# Mutational analysis of a minibinder against ClpB

The binder covered a mostly helical surface of ClpB from Betaproteobacteria, where leucines, isoleucines and a tyrosine lay among charged side chains, next to a short strand. The 82-residue minibinder met this surface with its second and third helices.

Target sequence: MQLDVSDAALELVGKVGYDPVFGARPLKRAIQQEIENPLAKLILAGAFGPKDEIRVHIREGKFVFDQGTSKT

Starting binder sequence: SNEEEEEDEEIEKEVRRSLDGLEKEFDKVIAKGGDPAKIKKLKRKSISILNKAAPKLKRKTFLRLLKKILKIRIKVLAKLLQ

Structure prediction before any mutation:
Amino acid sequence: MQLDVSDAALELVGKVGYDPVFGARPLKRAIQQEIENPLAKLILAGAFGPKDEIRVHIREGKFVFDQGTSKT
Amino acid sequence: SNEEEEEDEEIEKEVRRSLDGLEKEFDKVIAKGGDPAKIKKLKRKSISILNKAAPKLKRKTFLRLLKKILKIRIKVLAKLLQ
Repeated sequence: MQLDVSDAALELVGKVGYDPVFGARPLKRAIQQEIENPLAKLILAGAFGPKDEIRVHIREGKFVFDQGTSKT
Repeated sequence: SNEEEEEDEEIEKEVRRSLDGLEKEFDKVIAKGGDPAKIKKLKRKSISILNKAAPKLKRKTFLRLLKKILKIRIKVLAKLLQ
């Protein structure tokens, strides 16, 4: 399984986690809540297989996960 | 300056080596059944490694290392679920 994170998605996660007031605690939470938890649900639902490339990107201010290669 | 860029690059190299080692630690734990407590500790370690280095890093370097952490974390997630 391969991961491709768009620059926009990376910036959004990093913006939350690079807050000098709150330290690294928001980063841990952002990774878990915004990326890992939604992706776990998709993997368990069968949306991605072991050979798939997963793209993480932003649409309308939200994290979106899709397959990098179409299998039509 | 050149000295700041050279220090940033050296710290990035050290962090990347630590993250490579951490990825191997994840693989070992997964091979032995993926103990949830050990996985949780390694997840915290990934953030701690970046957080300790962050005050010395330029923003673009921080984001590159964050990307590496995300790639490691997602590979681990996939292995644990599959």

All structures and binding effects were computed rather than measured, and may be mistaken. Each design was made from, and compared with, the best design so far, called the template.

## Along helix 3

L81D with Q82K ranked lower than the starting template. At the end of helix 3, L81 had rested against target A40, I43 and L44, whereas aspartate reached only L44, probably a poor trade on a nonpolar patch. Binder residue 82 only grazed target P50 in either form.

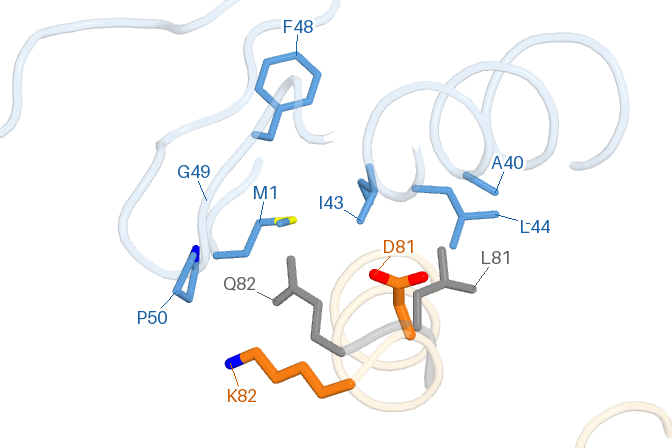
L81D and Q82K near target A40, I43, L44 and P50, with old side chains in gray, new ones in orange and target residues in blue. The close-ups each come from a single predicted structure, whose polar contacts are dashed; a bond that most other predictions lack is treated as absent in the text.

F62Q and K67I together were predicted to weaken binding. The binder's phenylalanine had packed against target Y18, which glutamine hardly reached, while isoleucine kept the lysine's contact with target L10. The lost aromatic packing was the likelier cause.

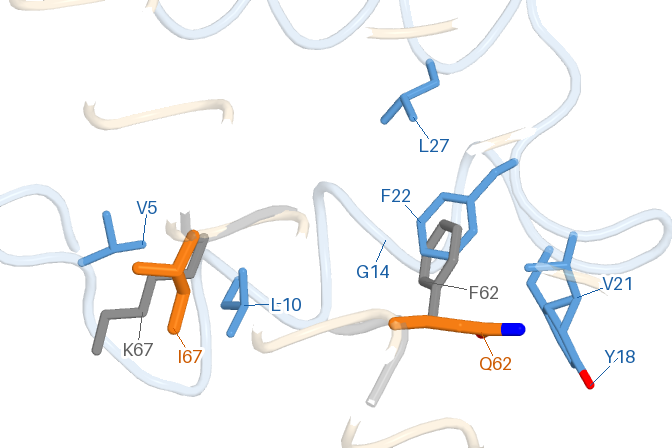
F62Q and K67I beside target L10 and Y18.

The design carrying L77Y and Q82N ranked far lower. It could not be placed reliably on the target, so its new contacts were unknown. Binder L77 had sat against target E36 and A40, where a tyrosine ring may have been too bulky.

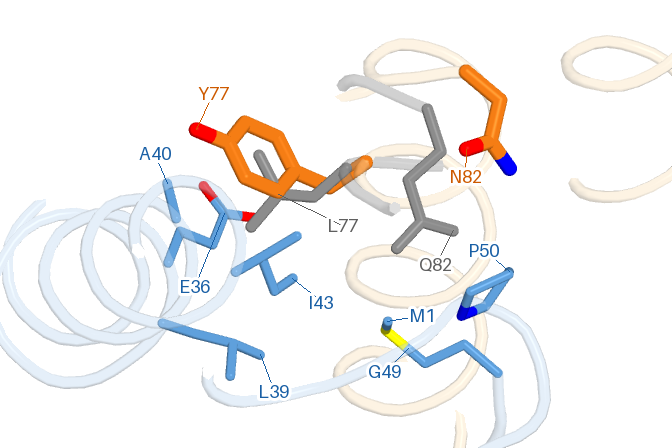
L77Y and Q82N with target E36, A40 and P50.

L66K with L81F was predicted to be severely damaging and also gave no dependable binding arrangement. Binder L66 had lain among target L10, V13 and L27. Burying a charge there would probably be costly, although the larger ring at binder position 81 may have contributed.

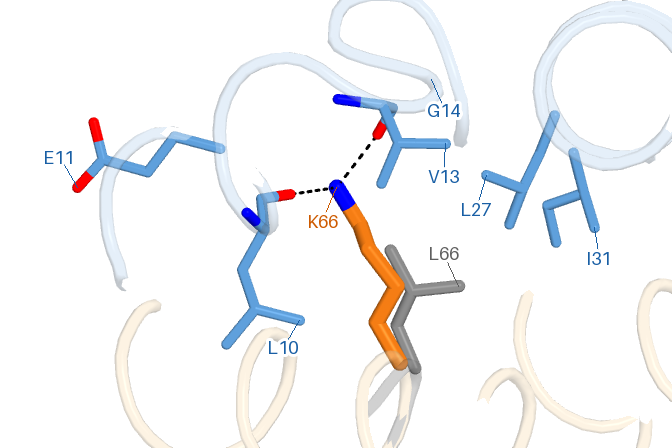
L66K among target L10, V13 and L27.

Combining L63I with L77E gave a much lower rank and left the binder's placement uncertain. The original leucines had covered target L10 and E11, and E36 and A40, respectively. A glutamate near target E36 may have been repelled, but the altered branching at binder position 63 could not be excluded.

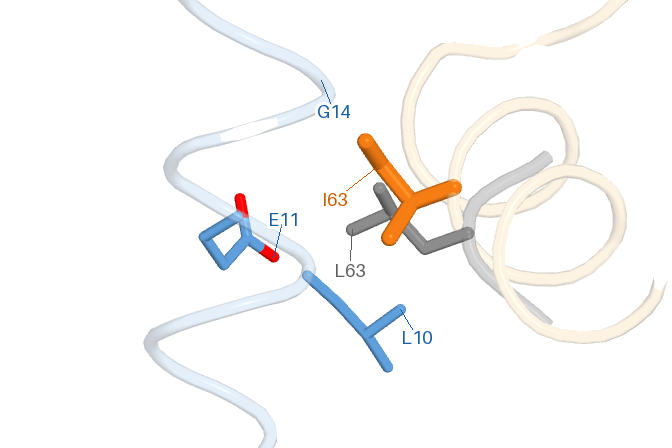
L63I beside target L10, E11 and G14.

K67Y and K71Q were predicted to be tolerated, with little change in rank. Both new side chains hydrogen-bonded to the backbone of target L3, and the tyrosine touched target V5 as well as L10. These added contacts brought no evident benefit, and the template was retained.

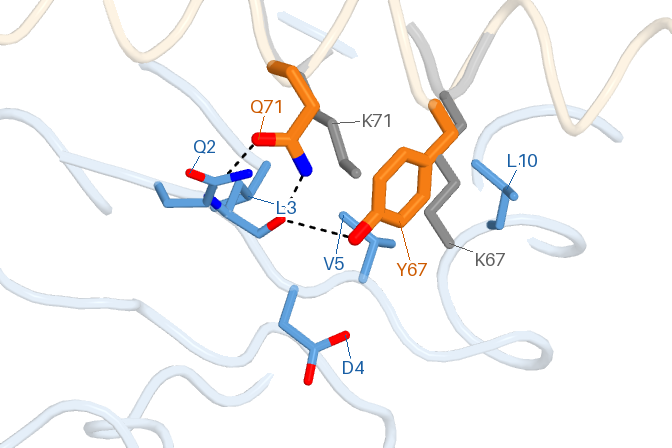
K67Y and K71Q near target L3, V5 and L10.

With L63N and L66M, the binder was predicted to bind more weakly. Asparagine still touched target L10 but exchanged packing on E11 for a hydrogen bond, while methionine kept the leucine's partners and added target G14. The contacts did not readily explain the decline.

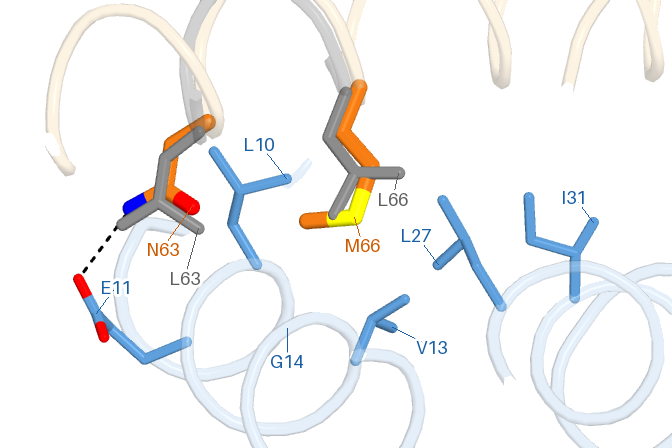
L63N and L66M with target L10, E11, V13, G14 and L27.

## Around target Y18 and L3

R59F with K71R ranked higher and became the template. Near the start of helix 3, R59 had formed a salt bridge with target E11. Phenylalanine instead lay over target G14, K15 and Y18, and its backbone hydrogen-bonded to Y18, as did that of binder loop residue L57. Binder R71 only brushed target L3, where lysine had packed. The gain probably arose around the new ring, though neither mutation was tested alone.

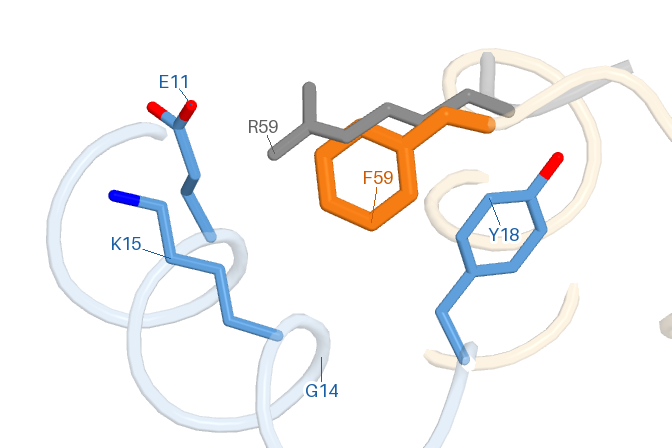
R59F beside target E11, G14, K15 and Y18.

Adding F62Y and I74V was predicted to strengthen binding, and both were carried forward. Tyrosine preserved the ring's packing on target G14, G17 and Y18 and added hydrogen bonds to the backbone of G14 and Y18. Valine touched target L3 and L39, as isoleucine had. The hydroxyl offered the more plausible explanation, since it added polar contacts without sacrificing the ring.

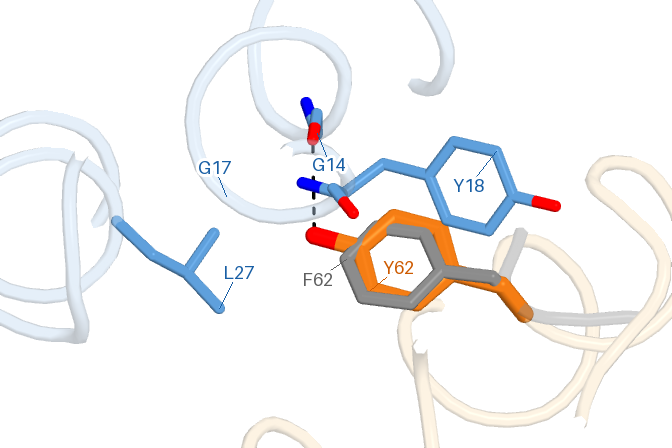
F62Y with target G14, G17 and Y18.

## Helix 2 and the body of helix 3

N51A with A78V left the rank essentially unchanged and was not retained. Binder residue 51, in helix 2, still touched target A24, and binder residue 78 still touched target M1. Neither side chain found a new partner.

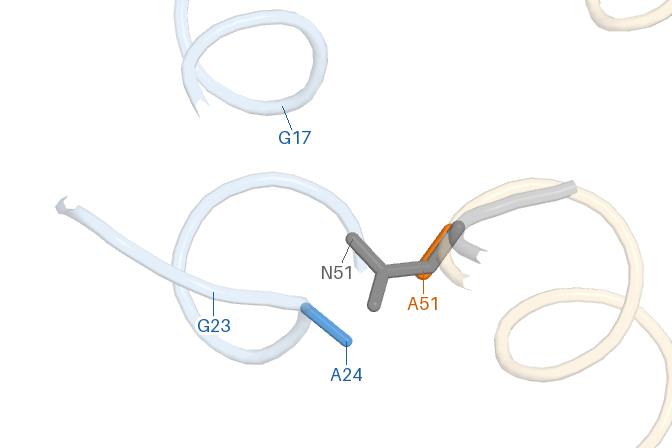
N51A near target G23 and A24.

The pair L70Y and L77I ranked far below the template and yielded no trustworthy model of the complex. Binder L70 had contacted target I31, and binder L77 had contacted target E36, L39 and A40. Either the bulk of tyrosine or the branching of isoleucine close to the backbone could have disturbed the seating of helix 3.

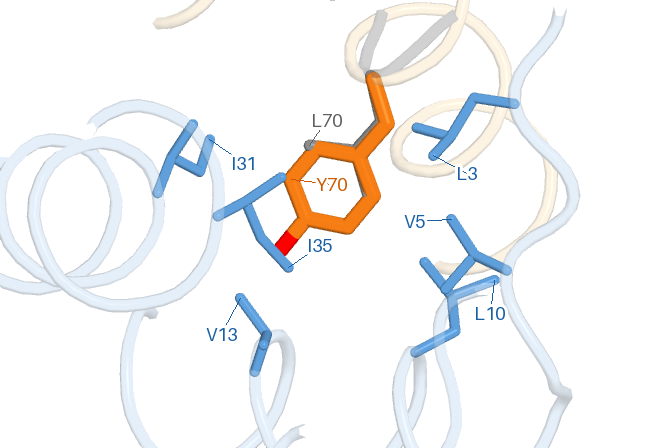
L70Y with target L3, V5, I31 and I35.

L66Y and A78L were predicted to weaken binding greatly, again without a reliable placement. Both enlarged side chains that had already touched the target, the first at L10, V13 and L27 and the second at M1. Crowding was therefore a possible cause.

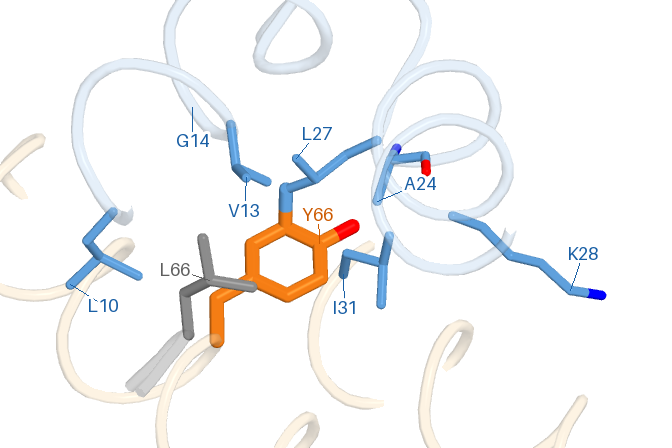
L66Y among target L10, V13, L27 and I31.

R44D with the reversion R71K ranked about level with the template, which was kept. In helix 2, R44 had made no lasting contact, whereas aspartate formed a salt bridge with target K28. Binder R71, which in this template hydrogen-bonded to the backbone of target L3, lost that bond as lysine. Binder I47 also lost packing, and binder K40 came near the like charge of target K28, so gains and losses may have cancelled.

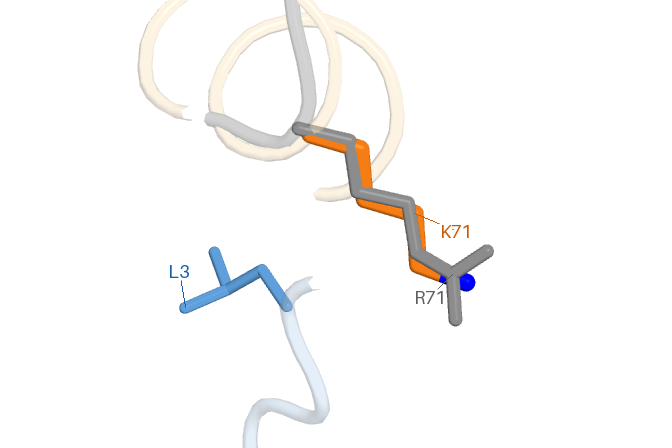
R71K beside target L3.

When R44D was paired with N51V, the design was predicted to bind more tightly and became the template. The salt bridge to target K28 reappeared, and valine covered target G23 as well as A24, the asparagine's partner. Because the earlier designs containing R44D or N51A had been neutral, valine's larger nonpolar surface may have mattered. The accompanying mutations differed, however, so its contribution was not isolated.

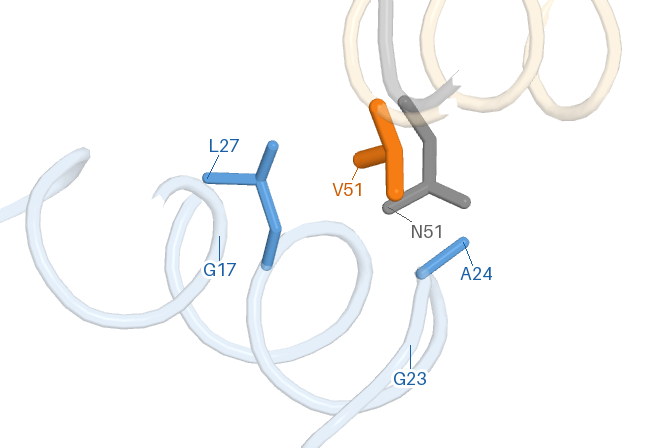
N51V near target G23, A24 and L27.

## The connecting loop and helix 3

L57E with Y62Q ranked much lower. The binder loop lost its backbone hydrogen bond to target Y18, and glutamine gave up the tyrosine's interactions with target G14, G17 and Y18, touching F22 instead. Binder A54 and F59 also lost interactions with target Y18, suggesting that this whole region had loosened.

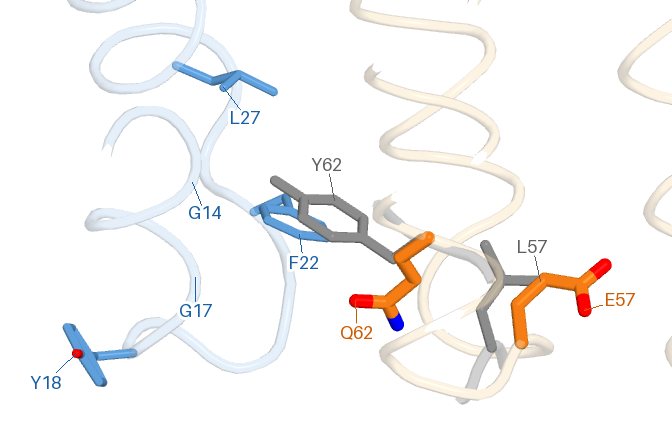
L57E and Y62Q with target G14, G17, Y18 and F22.

F59N and L63F were predicted to be damaging. Asparagine hydrogen-bonded to target Y18 but lacked the ring's packing on E11, K15 and Y18, and binder L57 lost its backbone bond. Binder F63 added target G14 to the leucine's contacts with L10 and E11, apparently too little to compensate.

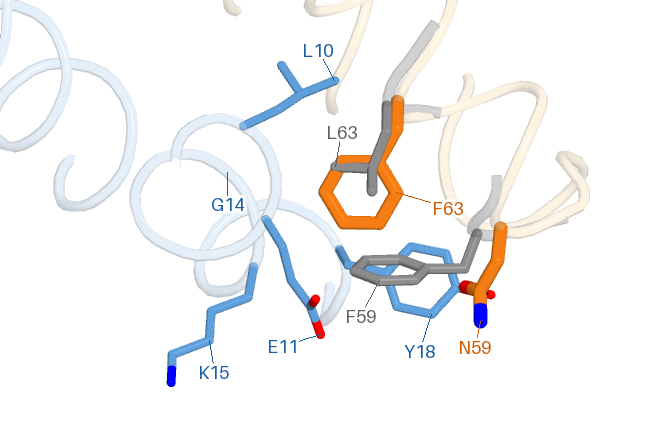
F59N and L63F beside target L10, E11, K15 and Y18.

The design with F59V and K67W also ranked lower. Valine kept the backbone hydrogen bond and packing with target Y18 but did not reach E11 or K15. Tryptophan touched target V5 in addition to L10. Together with the asparagine result, this suggested that binder position 59 benefited from a broad ring.

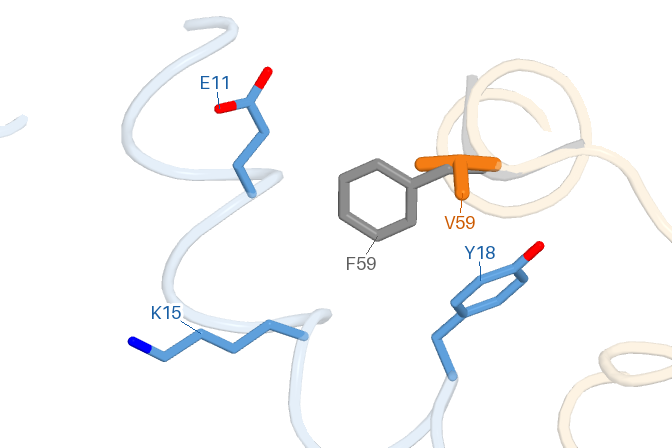
F59V with target E11, K15 and Y18.

L63F combined with R73Y was predicted to leave binding about the same and was not adopted. Phenylalanine extended the leucine's contacts to target G14 and K15. Tyrosine lost the arginine's salt bridge with target E36 but packed on I31 and E36, perhaps an even exchange. This outcome pointed toward F59N as the main liability in the earlier design containing L63F.

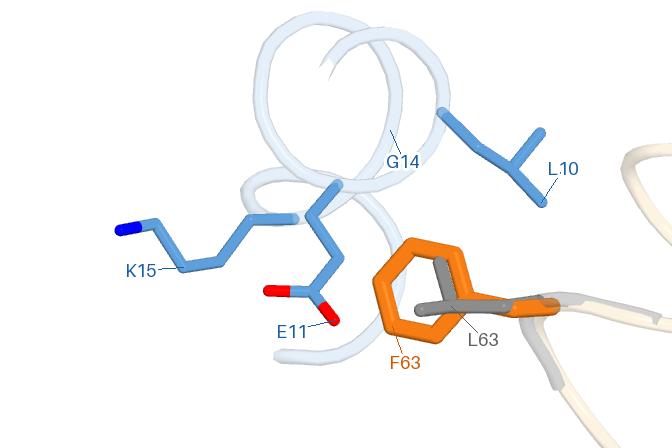
L63F near target L10, E11, G14 and K15.

L66Y with L77I ranked far lower. Tyrosine touched target L10, V13, G14, L27 and I31, where the template's leucine touched only L10, and isoleucine lost the contact with target L39. The contacts alone did not explain so large a drop. Each mutation had appeared in another severely weakened prediction, consistent with a poor fit of shape at one or both sites.

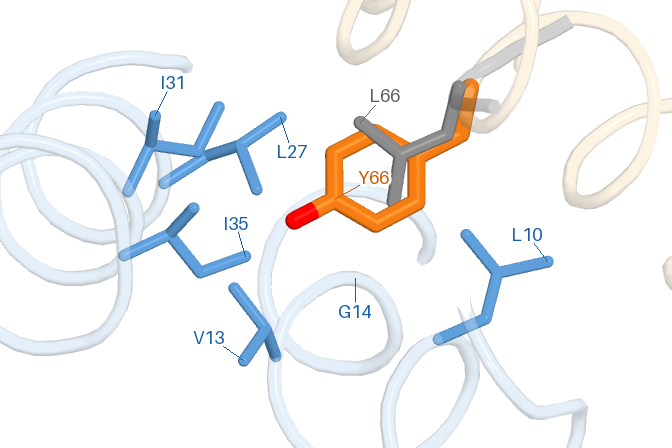
L66Y with target L10, V13, G14, L27 and I31.

## The complete interface

The best design carried R44D, N51V, R59F, F62Y, K71R and I74V. It ranked far higher than the starting binder, and its interface was predicted with confidence.

Final binder sequence: SNEEEEEDEEIEKEVRRSLDGLEKEFDKVIAKGGDPAKIKKLKDKSISILVKAAPKLKFKTYLRLLKKILRIRVKVLAKLLQ

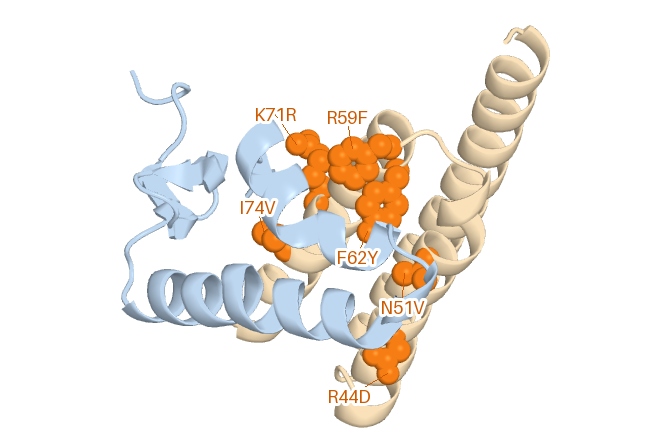
The final complex, with the target in pale blue, the binder in pale orange and side chains that differ from the start as orange spheres.

The predictions favored aromatic side chains over the target's G14 to Y18 stretch, where glycines leave room for a ring to approach the backbone. Phenylalanine suited binder position 59 and tyrosine position 62, supported by a backbone hydrogen bond from binder L57 to target Y18. On helix 2, they favored valine at 51, against target G23 and A24, in combination with aspartate at 44, opposite target K28.

Along helix 3, the predictions favored keeping leucine at binder positions 66, 70, 77 and 81, facing the target's nonpolar surface. Every design that altered one of them ranked lower, although always with a second mutation present. Binder positions 63, 67, 71, 73, 74 and 78 accepted some substitutions, but extra contacts there did not by themselves signal tighter predicted binding. The changes to avoid were smaller or polar replacements for the rings at 59 and 62, and charged or bulky aromatic replacements for those leucines.